# Tuning a nanobody against a DUF2158 domain-containing protein

The target was a DUF2158 domain-containing protein.

Target sequence: MAKLFKDVEIGEKFVLNNGQQLIRVASIAGQTHNCIAPTCWTRFFIEDDTECLTVEELFERSDITE

Starting nanobody, numbered sequentially along the chain: QVQLQESGGGLVQAGGSLRLSCAASGSSLKNYLMGWYRQAPGKEREQVAGIDLFGDTYYADSVKGRFTISRDNDTVYLQMNSLKPEDTAVYYCAAENYRDVGPDDEPKYWGQGTQVTVSS

The predicted pose of the binder on its target:
């Protein structure tokens, strides 16, 4: 199941459709980034209507599919 | 604000092990991405390991299988096994608060660094 980036909370880890993991962050005023990659701390900008999966959904889905 | 202090560096023979510690004060580590960086003389600083808010770990290819990052409430550790002379560097603990991420692609908070020297 997917949700839009605008519904991802600050501090929440999520996955893009290409498999990239990101964390939504709060940025200093005047900055363009809104995410950080946990692997390398590279900053990213993701648009509000971008489709995402949450880590919670992935974790729960893995447990359930057993 | 978090303050970071590294310890555990030193001189070690190739093939040996060291364990670095990074004590954090001023805030809980639960709000931070944590990482270890190193800088050898004449080289750019590089990330060697990271641990995220959920406990997932990340490693540079050059250290995979040899280094292990971990954390408890106030401390982040780097276990370094099978050390090589090319691991010689100053190792820095670094942190980023996900609620106040700065403009640069580098962490906002740094320790003073601890020297690791691996002799052949």
């Amino acid at each position: 199941m997917a949700k839009l980036f605008k519904d991802v909370e600050i501090g929440e880890k999520f996955v893009l459709n290409n498999g990239q993991q990101l964390i939504r962050v709060a940025s200093i005023a005047g900055q363009t980034h809104n995410c950080i990659a946990p692997t390398c701390w590279t900053r990213f900008f993701i648009e509000d209507d971008t489709e995402c999966l949450t880590v919670e959904e992935l974790f729960e889905r893995s447990d359930i599919t057993e | 604000q978090v303050q970071l202090q590294e310890s555990g560096g030193g001189l070690v023979q190739a093939g040996g092990s060291l364990r670095l510690s990074c004590a954090a004060s001023g805030s809980s580590l639960k709000n931070y991405l944590m990482g270890w960086y190193r800088q050898a003389p004449g080289k750019e600083r590089e990330q060697v390991a990271g641990i995220d808010l959920f406990g997932d770990t990340y490693y540079a290819d050059s250290v995979k299988g040899r280094f292990t990052i971990s954390r408890d409430n106030d401390t982040v550790y780097l276990q370094m096994n099978s050390l090589k002379p090319e691991d010689t560097a100053v190792y820095y603990c670094a942190a980023e608060n996900y609620r106040d991420v700065g403009p640069d692609d580098e962490p906002k908070y740094w320790g003073q660094g601890t020297q690791v020297t691996v002799s052949s």

All structures and outcomes described here were predicted by a model, and none was measured in an experiment.

## 1. Tyrosine in place of Arg99

With tyrosine in place of Arg99, in the binder's CDR3 loop, the design ranked about level with the start. The model could not place either nanobody on the target with confidence, so trading a positive charge for an aromatic ring left no contacts to compare. The starting sequence remained the baseline, the best design so far and the parent of the next.

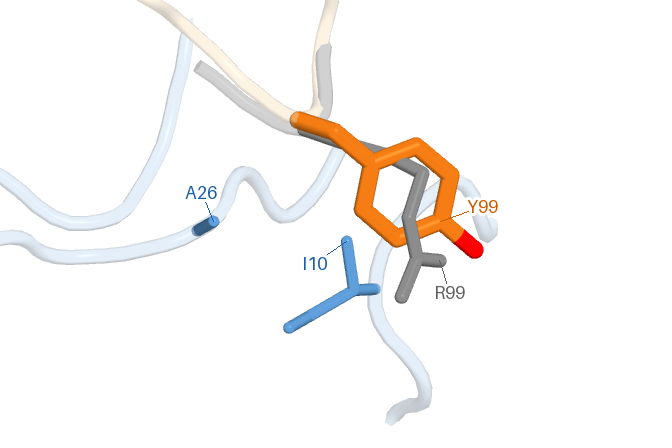
Tyrosine (orange) in place of the binder's Arg99 (gray), with target Ile10 and Ala26 in blue. In every panel, a dashed line is a polar contact in that particular model; the description keeps to bonds found in a majority of the models.

## 2. Serine in place of Pro103

Serine in place of Pro103, also in CDR3, decreased predicted affinity and was dropped. Removing a proline can loosen a loop, but with the binding position still uncertain, that explanation was only a guess.

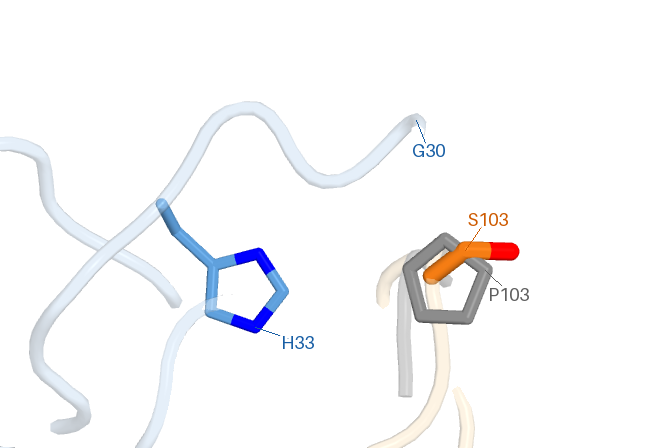
Serine in place of Pro103, with target Gly30 and His33 and the old binder overlaid on the new pose.

## 3. Arginine in place of Leu33

Arginine in place of Leu33, in CDR1, ranked lower than the baseline. A hydrophobic side chain became a long, charged one, but neither version offered trustworthy contacts to explain the loss. Leucine stayed.

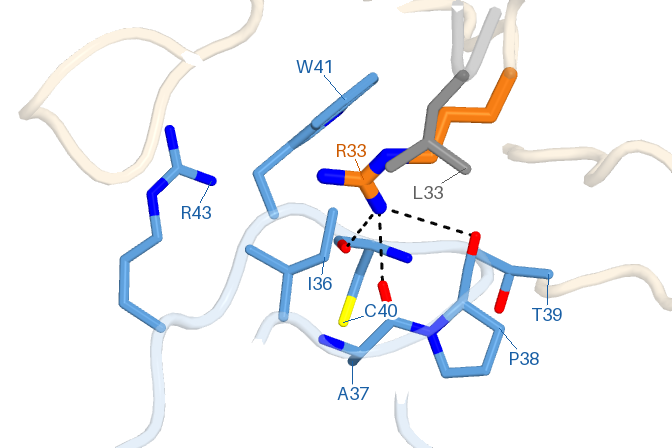
Arginine in place of Leu33, with target Ile36 through Trp41 and Arg43.

## 4. Serine in place of Asp56, methionine in place of Arg99

Serine in place of Asp56 in CDR2, together with methionine in place of Arg99 in CDR3, made the nanobody less likely to bind, by the model. Both mutations removed a charge, and neither could be blamed separately. The docking remained unresolved, and both were discarded.

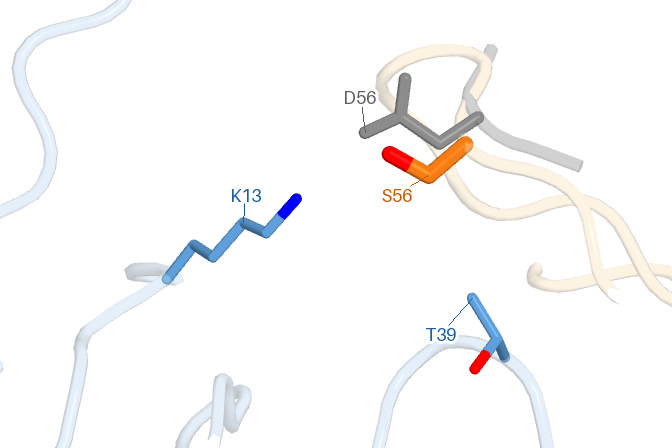
Serine in place of Asp56, with target Lys13 and Thr39 and the old binder overlaid on the new pose.

## 5. Leucine in place of Arg99, proline in place of Val101

Leucine in place of Arg99 and proline in place of Val101 left predicted affinity about unchanged. Removing a charge from CDR3 and constraining its backbone did not settle the nanobody on the target, and the baseline stood.

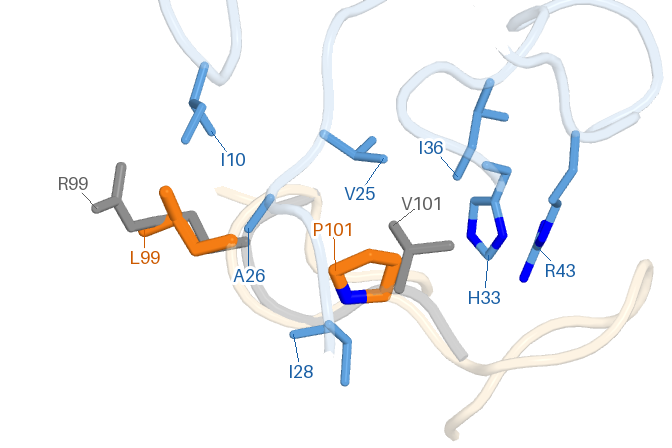
Leucine in place of Arg99 and proline in place of Val101, with target residues including Ile10, Val25, Ala26 and Ile28.

## 6. Tyrosine in place of Asp105

The design with tyrosine in place of Asp105 ranked lower and was set aside. It exchanged a small CDR3 acid for a bulky ring, but no dependable complex showed why that hurt.

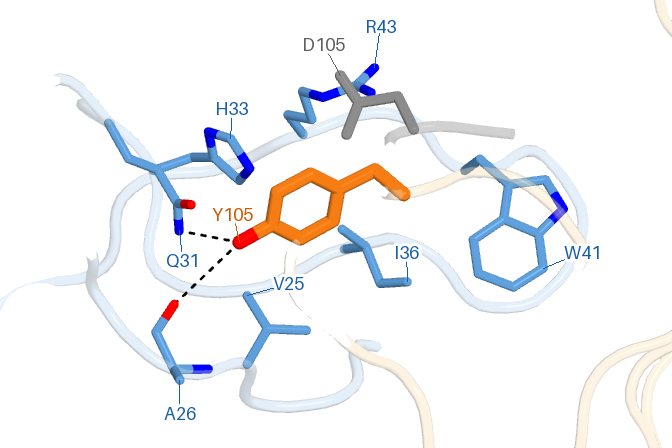
Tyrosine in place of Asp105, with target residues including His33, Trp41 and Arg43 and the old binder overlaid on the new pose.

## 7. Isoleucine in place of Tyr98

Isoleucine in place of Tyr98, in CDR3, increased predicted affinity. For the first time, the model placed the nanobody with confidence. Ile98 rested against target Val25, and its backbone hydrogen-bonded to the backbone of target Ala26. A compact aliphatic side chain probably suited the valine better than a large ring did, letting the main chains approach. This became the baseline.

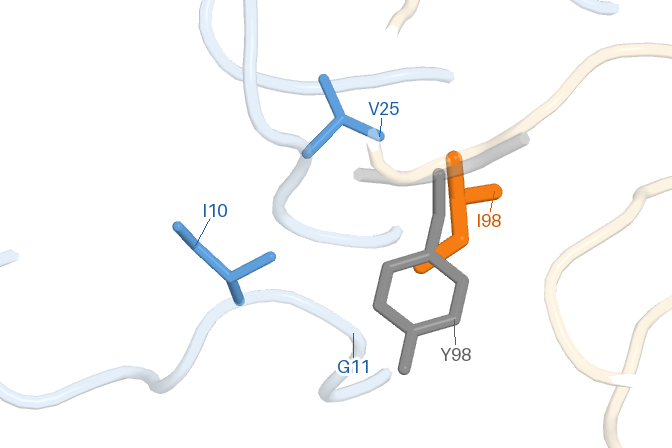
Isoleucine in place of Tyr98, with target Ile10, Gly11 and Val25.

## 8. Tyrosine in place of Ala94

Tyrosine in place of Ala94, at the base of CDR3, ranked far lower. Alanine had sat against target Trp41, whereas the tyrosine version lost its well-defined binding position altogether. There was probably too little room for a ring, and alanine was retained.

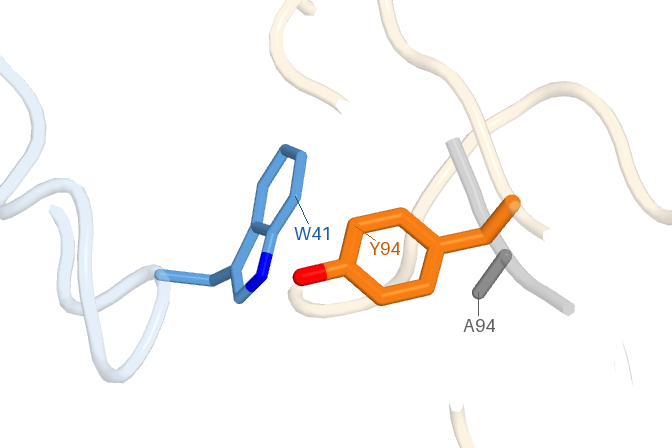
Tyrosine in place of Ala94, with target Trp41.

## 9. Valine in place of Ile98

With valine in place of Ile98, the nanobody was about as likely to bind, by the model. Valine kept both the contact with target Val25 and the backbone bond to target Ala26, suggesting that isoleucine's extra carbon mattered little. The baseline kept Ile98.

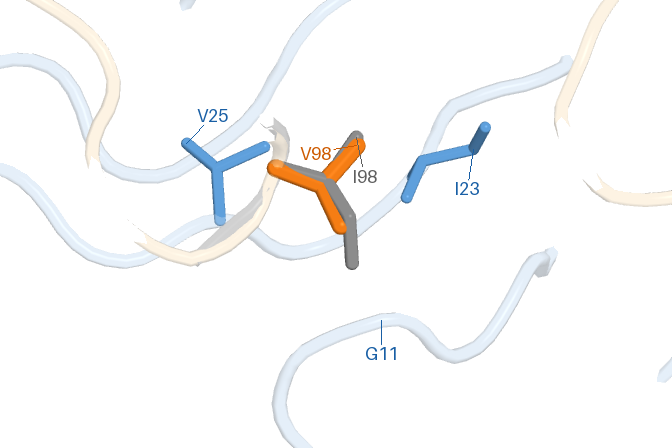
Valine in place of Ile98, with target Gly11, Ile23 and Val25 and the old binder overlaid on the new pose.

## 10. Isoleucine in place of Leu29, tyrosine in place of Arg99

Isoleucine in place of Leu29 in CDR1 and tyrosine in place of Arg99 in CDR3 together ranked higher. Position 29 had no consistent contact with the target in either form, while position 99 leaned on target Ile10 before and after.

A ring may suit that hydrophobic neighbor better than a charged chain does. However, the same tyrosine had made no clear difference in design 1, before Ile98 was present, so neither mutation could claim the credit. Both were carried forward.

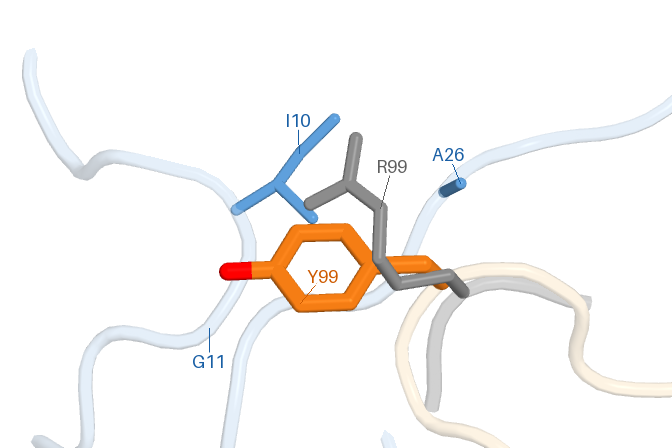
Tyrosine in place of Arg99, with target Ile10, Gly11 and Ala26.

## 11. Asparagine in place of Asp100

Asparagine in place of Asp100, in CDR3, increased predicted affinity. Aspartate had only grazed target Ile28. Asparagine formed a main-chain hydrogen bond with the backbone of target Ala26, and the binder's Val101 gained one with the backbone of target Ile28. Since these bonds involved no side chains, the neutral amide probably helped indirectly, by letting the loop lie closer along the target. Asn100 joined the baseline.

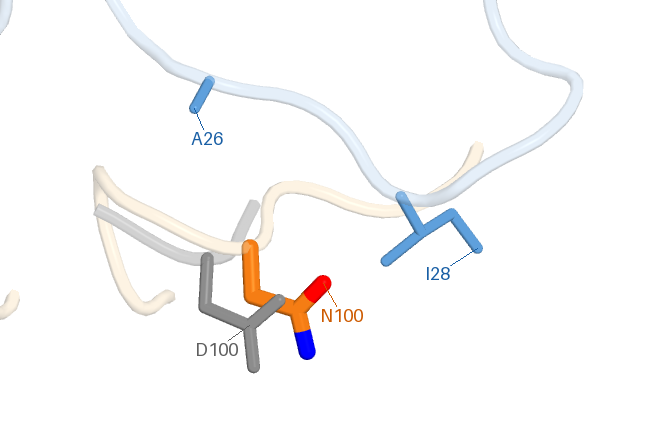
Asparagine in place of Asp100, with target Ala26 and Ile28.

## 12. Glutamine in place of Tyr99, threonine in place of Pro103

Glutamine in place of Tyr99, combined with threonine in place of Pro103, made binding less likely, by the model. Position 99 gave up target Ile10 and merely brushed target Ala26. Position 103 still met target Gln31 but lost its backbone bond to target Arg43.

The binder's Ile98, Asn100 and Val101 also lost their backbone bonds to target Ala26, although Val101 picked up a contact with target Ile36. The pairing between the chains seemed to have frayed, and either CDR3 mutation could have been responsible. Neither was kept.

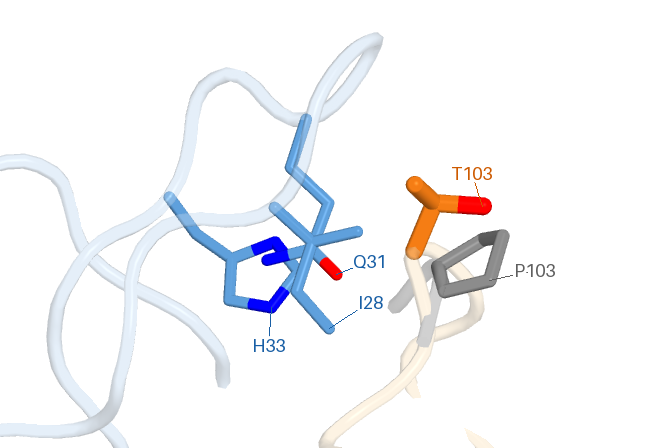
Threonine in place of Pro103, with target Ile28, Gln31 and His33.

## 13. Aspartate in place of Leu33

Aspartate in place of Leu33 decreased predicted affinity sharply. This CDR1 leucine had nestled against target Ile36 and Trp41, and with aspartate the model could no longer dock the nanobody reliably. Burying a charge against such hydrophobic residues is costly, which might also explain the result with arginine in design 3. Leu33 stayed.

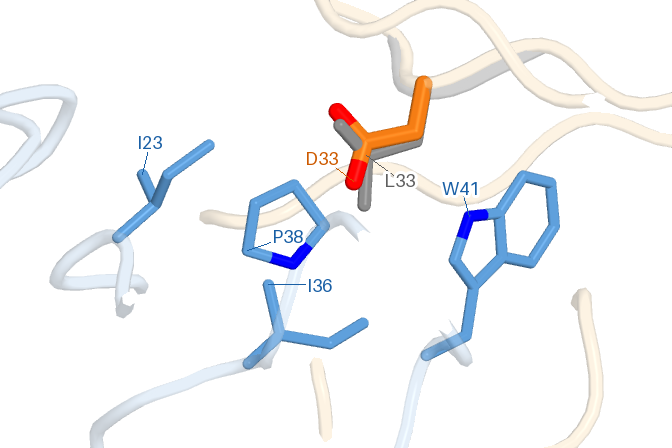
Aspartate in place of Leu33, overlaid on the earlier design's pose, with target Ile23, Ile36, Pro38 and Trp41.

## 14. Valine in place of Ala94

Valine in place of Ala94 ranked lower and was not adopted. Like alanine, it touched target Trp41. The binder even gained a hydrogen bond from the Val101 backbone to target Gln31, while its Asp105 reached target Thr42 and bonded to the backbone of target Arg43. These contacts did not explain the decline. Crowding at the base of CDR3 would fit both this loss and the larger one with tyrosine.

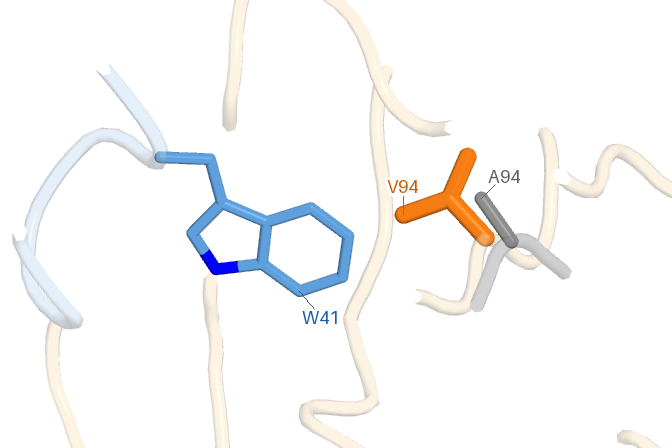
Valine in place of Ala94, with target Trp41.

## 15. Leucine in place of Tyr58

With leucine in place of Tyr58, in CDR2, the nanobody was far less likely to bind, by the model. Tyrosine had hydrogen-bonded to target Lys13 and lain against target Pro38 and Thr39, of which leucine kept only Thr39. Elsewhere, binder Ala94 lost touch with target Trp41, and binder Asp105 gained a bond to the backbone of target Arg43. Tyrosine apparently supplied both reach and a polar group that leucine lacked, and it remained in the baseline.

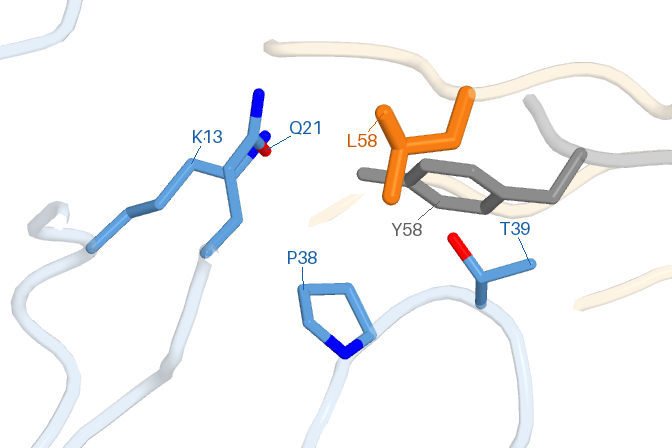
Leucine in place of Tyr58, with target Lys13, Gln21, Pro38 and Thr39.

## 16. Histidine in place of Phe54

Histidine in place of Phe54, in CDR2, increased predicted affinity. It preserved phenylalanine's contact with target Lys13 and added a hydrogen bond to the backbone of target Gly11. The binder's Asp52 and Leu53 now met target Ile23 and its Asp105 met target Thr42, though its Ala94 parted from target Trp41.

Histidine offers a flat ring that can also hydrogen-bond, which probably suited this partly polar stretch of target strand. His54 was carried forward.

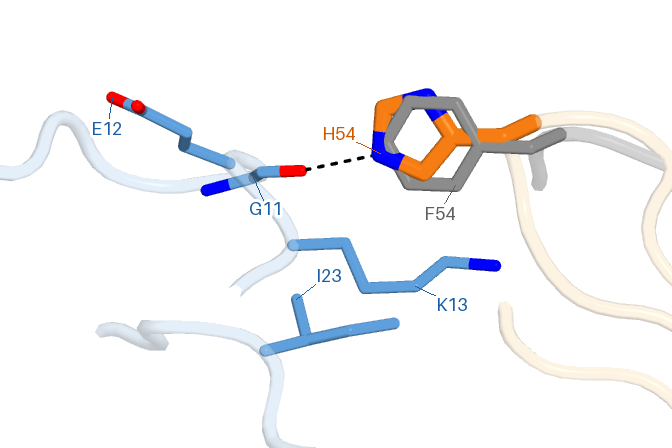
Histidine in place of Phe54, with target Gly11, Glu12, Lys13 and Ile23.

## 17. Tryptophan in place of Ala95, histidine in place of Gly102

Tryptophan in place of Ala95 and histidine in place of Gly102, both in CDR3, ranked far lower as a pair. Despite its size, tryptophan only skimmed target Trp41, as alanine had. Glycine's backbone had bonded to target His33 and Arg43, and histidine kept only the Arg43 bond. Binder Pro103 left target Gln31, while binder Ala94 regained target Trp41. Added bulk at either position may have distorted the loop, and both mutations were dropped.

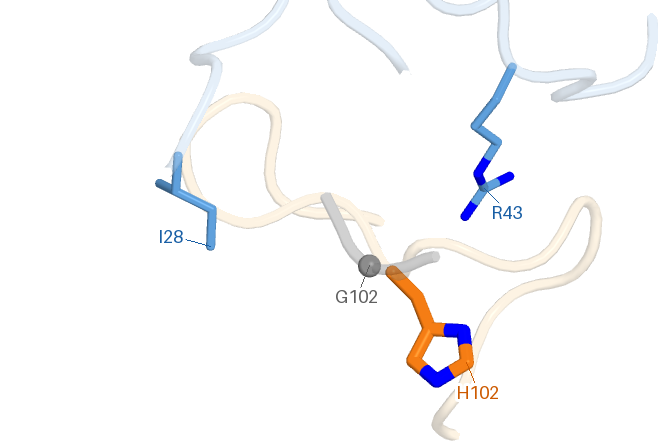
Histidine in place of Gly102, with target Ile28 and Arg43.

## 18. Glutamate in place of Ile98

Glutamate in place of Ile98 brought a large decrease in predicted affinity. The backbone bond to target Ala26 survived, but the residue traded target Val25 for target Ile10 and Gly11. Binder Val101 lost contact with target Arg43, and binder Leu53 gained one with target Gly11. The charged side chain was presumably a poor partner for valine, and its new contacts did not seem to compensate. Ile98 stayed.

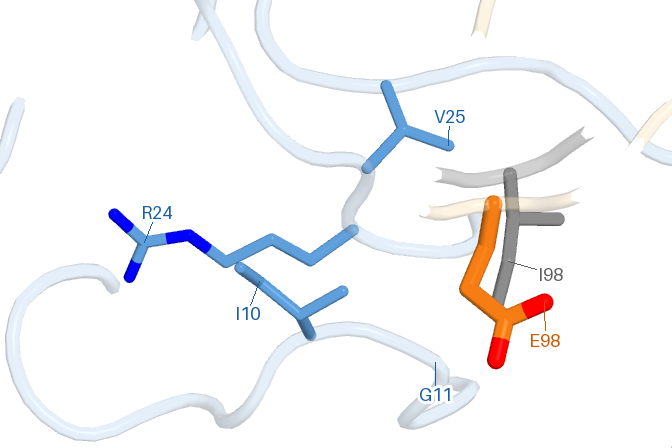
Glutamate in place of Ile98, with target Ile10, Gly11, Arg24 and Val25.

## What this target wants from a binder

Design 16 was the best overall and ranked far higher than the start, with a moderately confident predicted interface. It carried the new residues Ile29, His54, Ile98, Tyr99 and Asn100.

Final sequence: QVQLQESGGGLVQAGGSLRLSCAASGSSIKNYLMGWYRQAPGKEREQVAGIDLHGDTYYADSVKGRFTISRDNDTVYLQMNSLKPEDTAVYYCAAENIYNVGPDDEPKYWGQGTQVTVSS

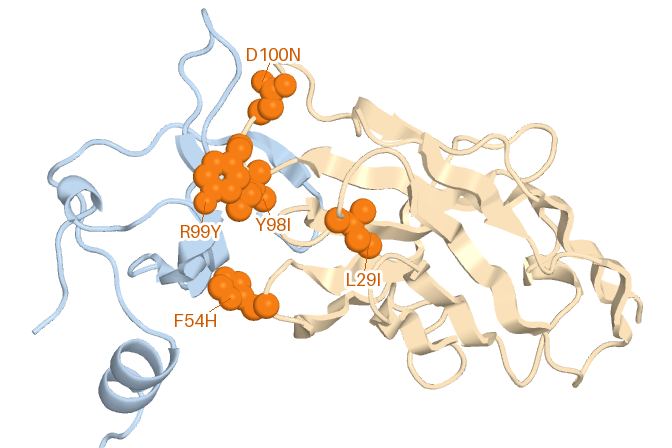
The final complex, with the target in pale blue, the binder in pale orange and the side chains that differ from the start as orange spheres.

The predictions favored a CDR3 that paired its backbone with target Ala26 and Ile28. That went with a branched hydrophobic residue, isoleucine or valine, at binder position 98 against target Val25, and with neutral asparagine at 100. The binder's Tyr99 covered target Ile10, though its benefit was never separated from that of Ile29. Further along, the Gly102 backbone bonded to target His33 and Arg43, and Pro103 lay against target Ile28 and Gln31.

In CDR2, the predictions favored rings able to hydrogen-bond: histidine at 54 for the backbone of target Gly11, and tyrosine at 58 for target Lys13 and Gln21. In CDR1, they favored hydrophobic Leu33 against target Ile36 and Trp41. The final model also had salt bridges from binder Asp52 and Asp56 to target Lys13 and from binder Glu96 to target Arg43, although none of these acids was mutated alone.

The model disfavored a charge at binder position 33, glutamate or tyrosine at 98, leucine at 58, and enlarging Ala94. Both designs that replaced Pro103 ranked lower, and adding bulk at 95 and 102 together ranked far lower.